# Minibinder variants against an Actinomycetes helix-turn-helix protein

The target was a helix-turn-helix domain-containing protein from Actinomycetes.

Target sequence: MTDRLYSVEQVADLLGLHVRTVRSYVRDGKLPAARIGKQYRIAHDELEAFTGLPIPAPQPAEPADRHADVSCIVEIDGVDRGTADRITTLLTASAATRGHGDRPMRVETGYDPARSRLKVILLGGLADTARLLDYMDGVLAS

Starting binder sequence: NNYHLNLTKREKRIIRRMEDLLLYLLEAVRRKARGEEDEDKEVLSKEEALKEGKKFSDKILKEIPPEDTALLQIIEYLFFTFKVQVERVQ

This is the structural model for those sequences.
Amino acid sequence: MTDRLYSVEQVADLLGLHVRTVRSYVRDGKLPAARIGKQYRIAHDELEAFTGLPIPAPQPAEPADRHADVSCIVEIDGVDRGTADRITTLLTASAATRGHGDRPMRVETGYDPARSRLKVILLGGLADTARLLDYMDGVLAS
Amino acid sequence: NNYHLNLTKREKRIIRRMEDLLLYLLEAVRRKARGEEDEDKEVLSKEEALKEGKKFSDKILKEIPPEDTALLQIIEYLFFTFKVQVERVQ
Repeated sequence: MTDRLYSVEQVADLLGLHVRTVRSYVRDGKLPAARIGKQYRIAHDELEAFTGLPIPAPQPAEPADRHADVSCIVEIDGVDRGTADRITTLLTASAATRGHGDRPMRVETGYDPARSRLKVILLGGLADTARLLDYMDGVLAS
Repeated sequence: NNYHLNLTKREKRIIRRMEDLLLYLLEAVRRKARGEEDEDKEVLSKEEALKEGKKFSDKILKEIPPEDTALLQIIEYLFFTFKVQVERVQ
């Protein structure tokens, strides 16, 4: 799982700046940050927006021979159209924000109103698939 | 029921920011549940994570024009699923 929030110190290291400088950017609102507990965290997308350049995400030093592709079908009974629409909207939106890389996340849904049954097809990487399964589970728990 | 979402680049960035923050908070709860200590990364109780997630969700919702109902719904759905995920940490 890639960390997508950075400490002030990590940002300073990535940008080749003093920590004091990054703190002033956060204080002045030039670099948007979230305060979690006693520390500021900067989102990856905000850091890229600030620099105007792609920022490489931290990567494991492991060999690139470990990959997992997931093909999964979820069929859900007893789902009304409103819940099916919530699942479809959320999964489609989340997939759309990611995956122009080597491993895009694909989502297909089909709702059968006569049977109150939703079919969801997920194709993608392990982390993305797990995330979307958790979202689906969360909507169903409501 | 519109299945075609035409999200702007800005809207996609807002969604990703929300997802990244909520995942970070969830991992902080998981670290506490596993008894881990990390000098760099937060360890949060479920109550602390829910409070921080609500605060950030409210801040993001204020950045969204009220006519962008699809984005407002997506942010609310994300926060709701986050609450379920936090509650289910063993």

Nothing here was measured experimentally: both the structures and the effects on binding are computed predictions.

## Helix 1 and its neighbours at the interface

The first mutant, E19P/Q85R, was predicted to weaken binding greatly. In the starting binder, E19 on helix 1 hydrogen-bonded to target S94, T97 and Y135 and formed salt bridges with R98 and R131, while Q85 on helix 3 grazed target D134. The mutant could not be placed reliably. Proline removes the carboxylate and strains a helix, a plausible cause, although Q85R may have contributed.

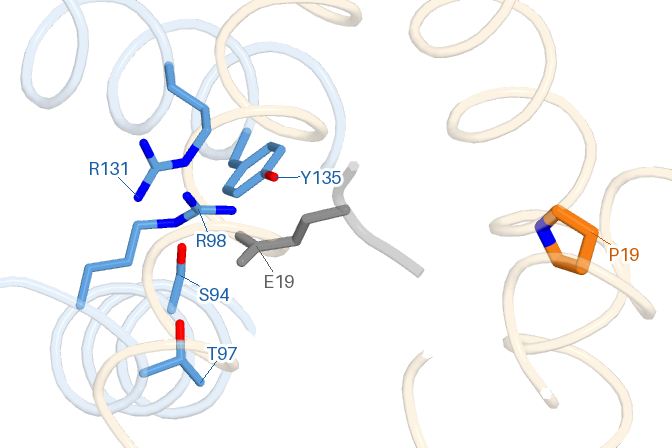
E19P laid onto the earlier pose near target S94, T97, R98, R131 and Y135, with the old side chain gray, the new one orange and target residues blue. Only one of the repeated predictions is pictured each time, with dashes for its possible hydrogen bonds; only those that persist from model to model count as bonds in the text.

E19R alone also had a strongly negative predicted effect, and left the binding mode uncertain. It put a positive charge where an acid had paired with target R98 and R131, probably turning attraction into repulsion.

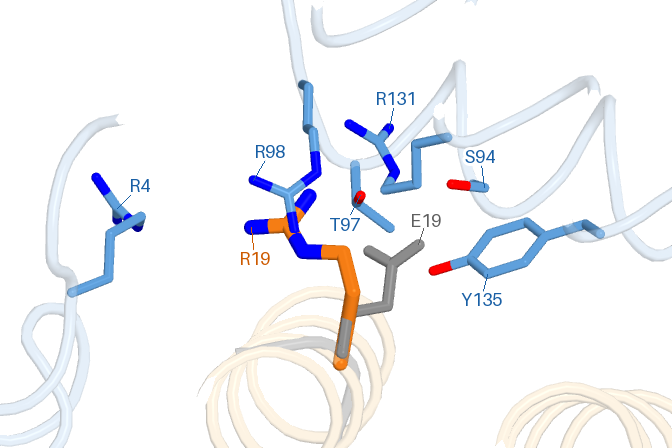
E19R laid onto the earlier pose, near target S94, R98, R131 and Y135.

I15Q/I74N was predicted to be severely damaging. Binder I15 on helix 1 had rested against target T97, and I74 on helix 3 against T89 and A93. No dependable complex emerged. Polar amides are costly to bury, which may explain this, but the two edits were not separated.

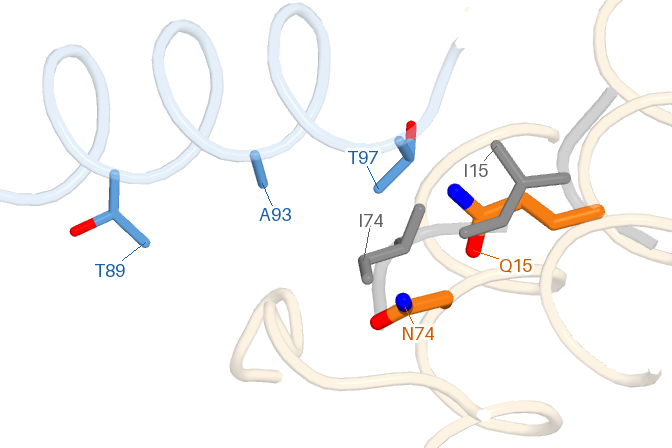
I74N and I15Q with target T89, A93 and T97.

For E19Y/L23V, the prediction was again highly deleterious, with no trustworthy placement. Binder L23, a turn beyond E19, had touched target M1. Tyrosine cannot make glutamate's salt bridges, so position 19 was the likelier cause.

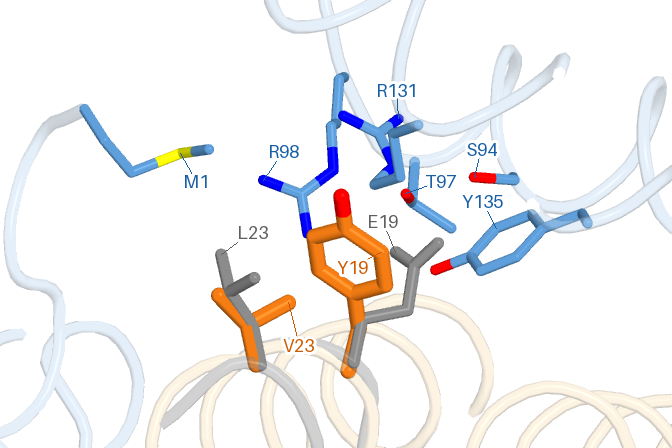
E19Y/L23V laid onto the earlier pose, near target M1, R98, R131 and Y135.

Y24M/E42D was predicted to be neutral. On binder helix 1, methionine preserved the packing against target L5 and I36 but gave up tyrosine's hydrogen bond to R41. The shorter acid at binder loop position 42 still paired with target R41. That hydrogen bond seemed dispensable, though contacts also came and went elsewhere.

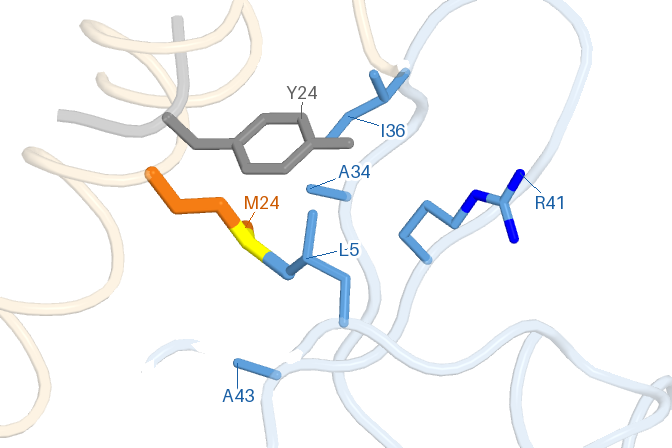
Y24M beside target L5, I36 and R41.

R17H, also on helix 1, was predicted to be tolerated. A salt bridge to target E46 became a hydrogen bond, with added packing on target A43, and binder Y3 gained contacts with target T89 and T92. These exchanges apparently balanced, and the starting design remained the current lead.

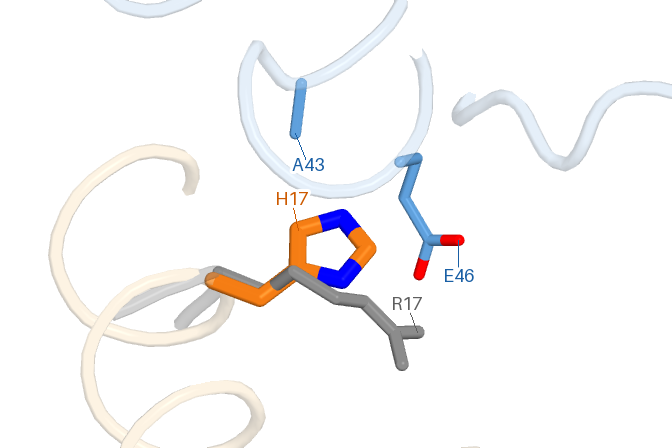
R17H beside target A43 and E46.

## Helix 3 and the middle of helix 1

T81V was predicted to strengthen binding, and the mutant became the current lead. On binder helix 3, valine lay against target Y135 and G138, just as threonine had. The two are similar in shape, so replacing a hydroxyl with a methyl probably made burial on this largely nonpolar patch cheaper, despite some packing lost elsewhere.

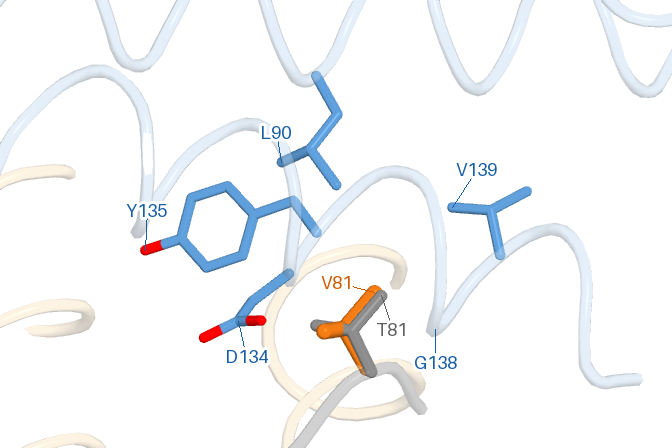
T81V among target L90, Y135, G138 and V139.

On that background, the predicted effect of Y24L/L78V was negative. Binder L24 kept target L5 but lost I36 and R41, and V78 on helix 3 scarcely reached target L90 and Y135, which leucine had packed against. Binder R16 also lost its salt bridge to target D45. Either smaller side chain could have left the interface underfilled.

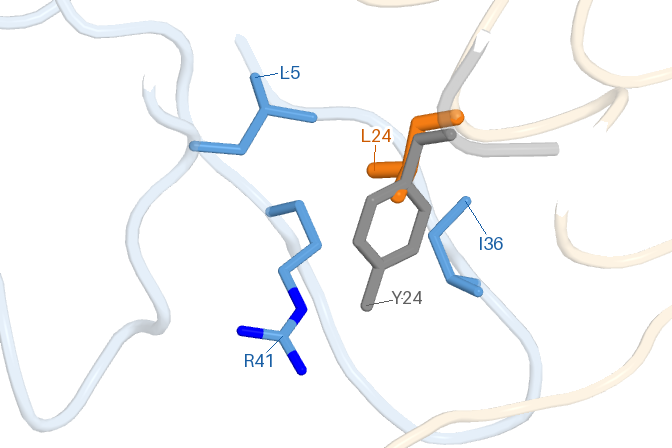
Y24L with target L5, I36 and R41.

L21E/Y77T was predicted to be highly beneficial, and both edits joined the current lead. Binder Y77 on helix 3 had covered target R86, T89 and L90; threonine hydrogen-bonded to R86 and still met L90. Position 21 on helix 1 went from glancing contacts to no persistent ones. The binder shifted, bringing its V81 onto target V139 and its V84 onto A141 while leaving target D45. Removing the ring may have let helix 3 seat better, but neither edit was tested alone.

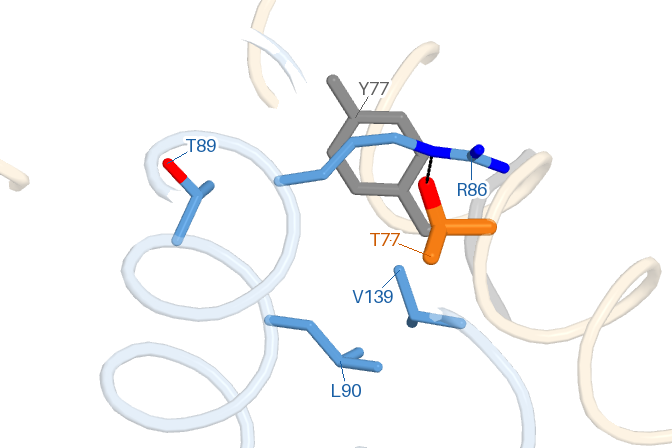
Y77T with target R86, T89, L90 and V139.

Q85N was predicted to weaken binding. Asparagine on helix 3 hydrogen-bonded to target D134, which glutamine had only brushed, but the binder moved, losing the bond from its E19 to target T97 and the packing of its V81 on V139. The shorter side chain may have gained its bond at the expense of the wider fit.

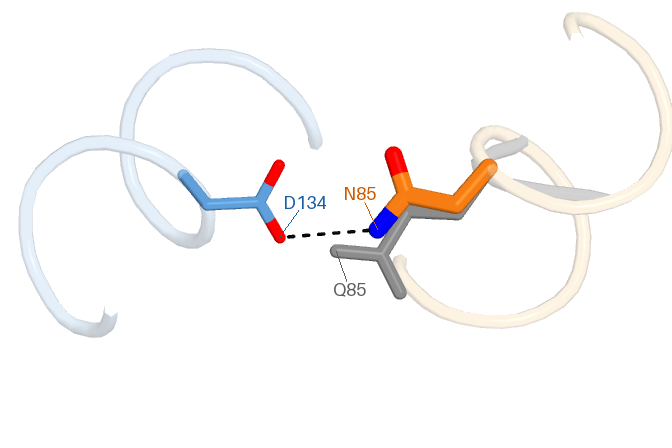
Q85N near target D134, with the old binder laid onto the new pose.

With L23D/F80D the predicted effect was positive, and this mutant took over as the current lead. Binder L23 had by then no lasting partner, whereas D23 formed a salt bridge with target R131. On helix 3, D80 traded phenylalanine's packing on target S142 for a salt bridge with R86. As the pose adjusted, binder R16 engaged target T97, and binder E19 released T97 and R131. Matching acids to arginines plausibly drove the gain, though each edit's share was unresolved.

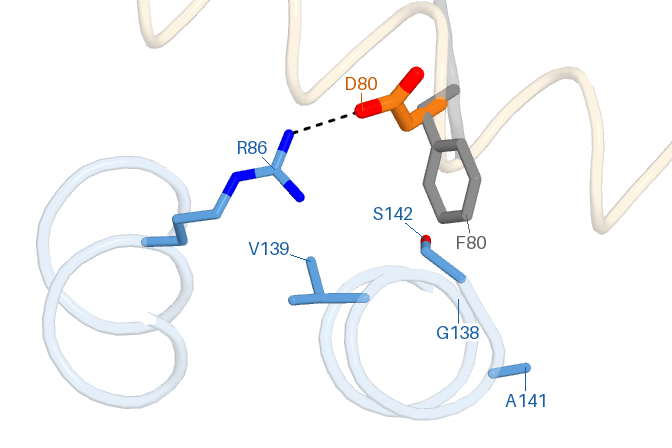
F80D with target R86, V139 and S142.

## The interface rim and the binder's N-terminal loop

R16E/E76V was predicted to be neutral. Binder R16 on helix 1 had hydrogen-bonded to the backbone of target T97 while lying close to the like-charged R98; glutamate merely skimmed T97. Relief of repulsion may have offset the lost bond. Position 76 on helix 3 hardly touched target R86 with either side chain.

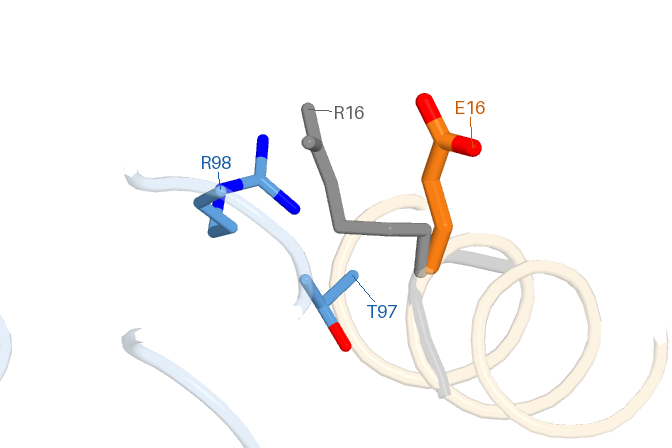
R16E near target T97 and R98, with the old binder laid onto the new pose.

Predicted binding was little changed by L7E/I74V. Binder loop position 7 lost its packing on target A93, but in a shifted pose V74 kept target T89 and A93 and added L90. Binder I15 also reached A93, perhaps compensating for the loop.

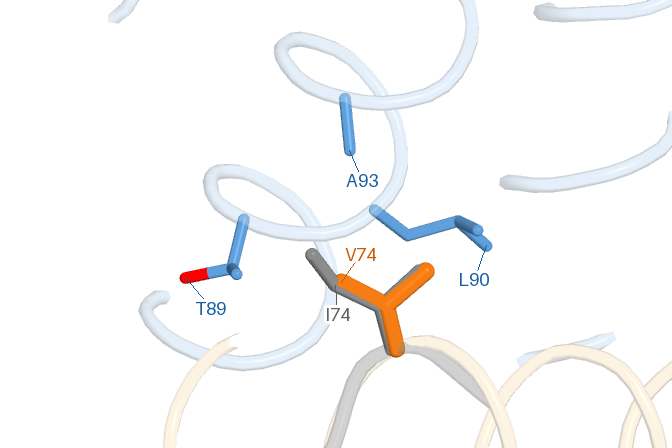
I74V near target T89, L90 and A93, with the old binder laid onto the new pose.

Y3F/K32E was predicted to be tolerated, with no gain. In the binder's N-terminal loop, phenylalanine lay across target T88, T89 and T92, where tyrosine had only grazed T89. Position 32 on helix 1 had no regular partner either way. The contacts did not explain why the extra packing earned nothing.

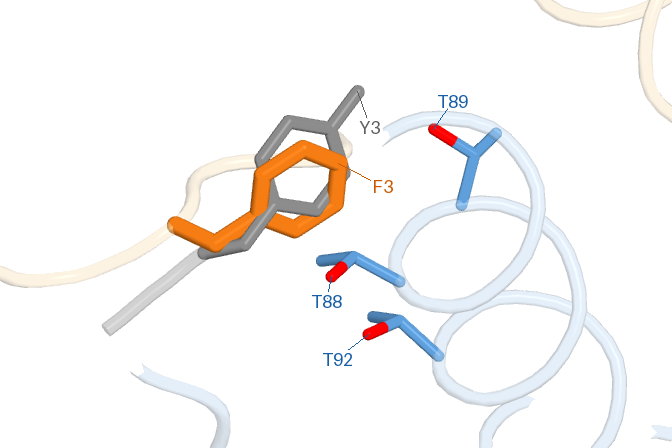
Y3F against target T88, T89 and T92.

On its own, R16E had a neutral predicted effect. The backbone bond to target T97 disappeared again, as did binder K12's packing there, while binder D20 gained a salt bridge with target R98. This again suggested an even trade between direct contact and charge balance.

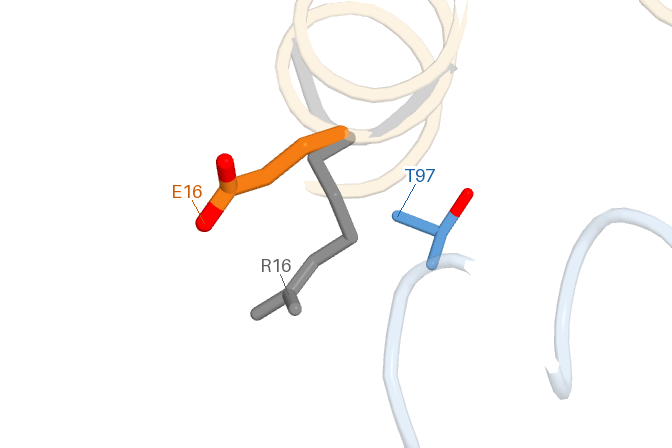
R16E near target T97, with the old binder laid onto the new pose.

I74V/R88N was predicted neither to strengthen nor to weaken binding. Valine retained target T89 and A93, and a shift brought binder I15 onto A93. On helix 3, N88 lost arginine's salt bridge to target D137, so that pair appeared expendable in this setting.

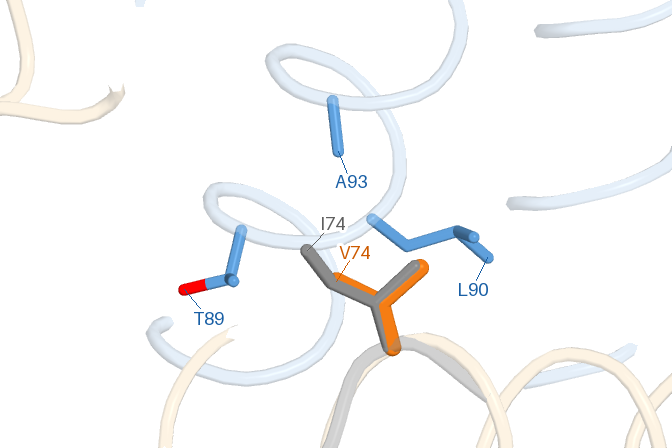
I74V beside target T89, L90 and A93, with the old binder overlaid on the new pose.

The prediction for Y3F/N6K was neutral. Phenylalanine once more spread over target T88, T89 and T92, while binder loop position 6 made no sustained contact as asparagine or lysine.

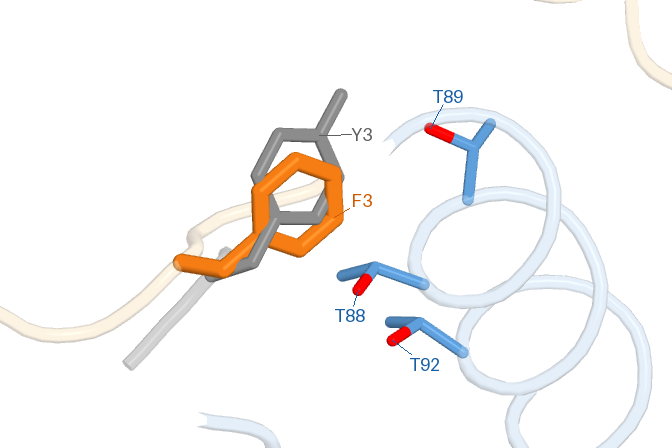
Y3F near target T88, T89 and T92, with the old binder laid onto the new pose.

Y3I was predicted to be tolerated, leaving the current lead unchanged. Isoleucine settled on target T88 in place of tyrosine's light touch on T89. With aromatic and aliphatic residues faring alike, this loop position probably contributed little.

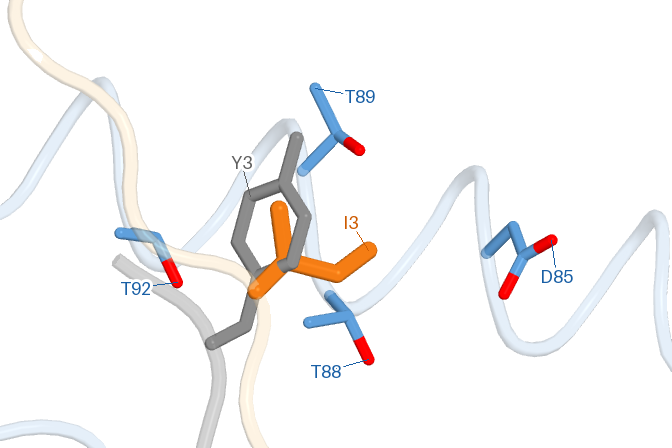
Y3I with target D85, T88, T89 and T92.

## The polar patch around target S94 and R98

I15Q/E19W was predicted to be strongly deleterious. Binder Q15 kept isoleucine's packing on target T97, added a hydrogen bond to it and reached A93. Tryptophan lay against target S94, R98 and Y135, but without glutamate's hydrogen bonds and salt bridge. Covering those polar groups without satisfying them was the probable cost, consistent with the other replacements of E19, although I15Q was never tested alone.

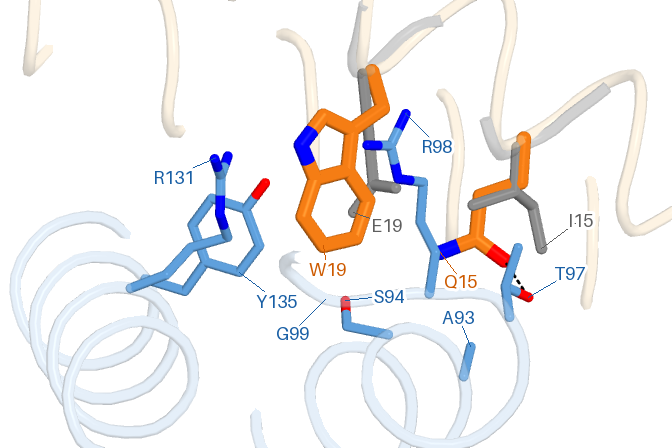
E19W and I15Q near target A93, S94, T97, R98 and Y135, with the old binder laid onto the new pose.

## The whole interface

The best design was the L23D/F80D mutant, carrying L21E/L23D/Y77T/F80D/T81V in all. It was predicted to bind far better than the start, and its interface was modelled with confidence.

Final binder sequence: NNYHLNLTKREKRIIRRMEDELDYLLEAVRRKARGEEDEDKEVLSKEEALKEGKKFSDKILKEIPPEDTALLQIIETLFDVFKVQVERVQ

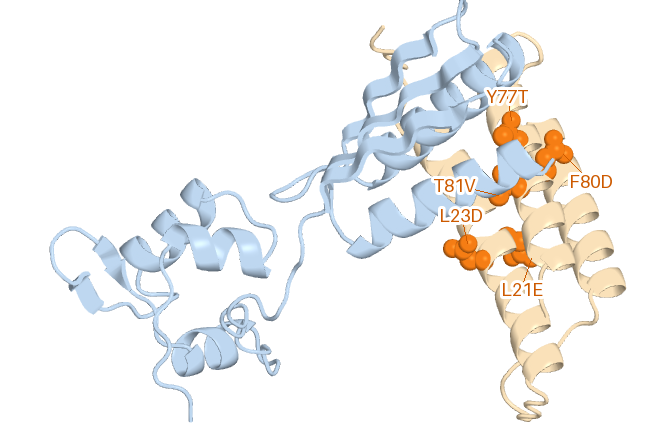
The whole final complex, with the target pale blue, the binder pale orange and side chains that differ from the start as orange spheres.

The predictions favored a binder seated on the target helices spanning R86 to R98 and R131 to A141, with acids facing the arginines: binder E19 at R98, D23 at R131 and D80 at R86. E19, which also hydrogen-bonded to target S94 and Y135, was the clearest requirement. On binder helix 3 they favored nonpolar packing, with isoleucine or valine at 74, probably leucine at 78, and valine at 81 against target Y135, G138 and V139. A small hydrogen-bonding threonine at 77 was favored in company with E21.

Binder positions 3, 7, 16 and 88 accepted the changes tried, and extra contacts did not reliably improve predicted binding. The predictions argued against replacing E19 with a basic, aromatic or helix-breaking residue, against shortening Q85 to asparagine, and against making I15 and I74 polar together.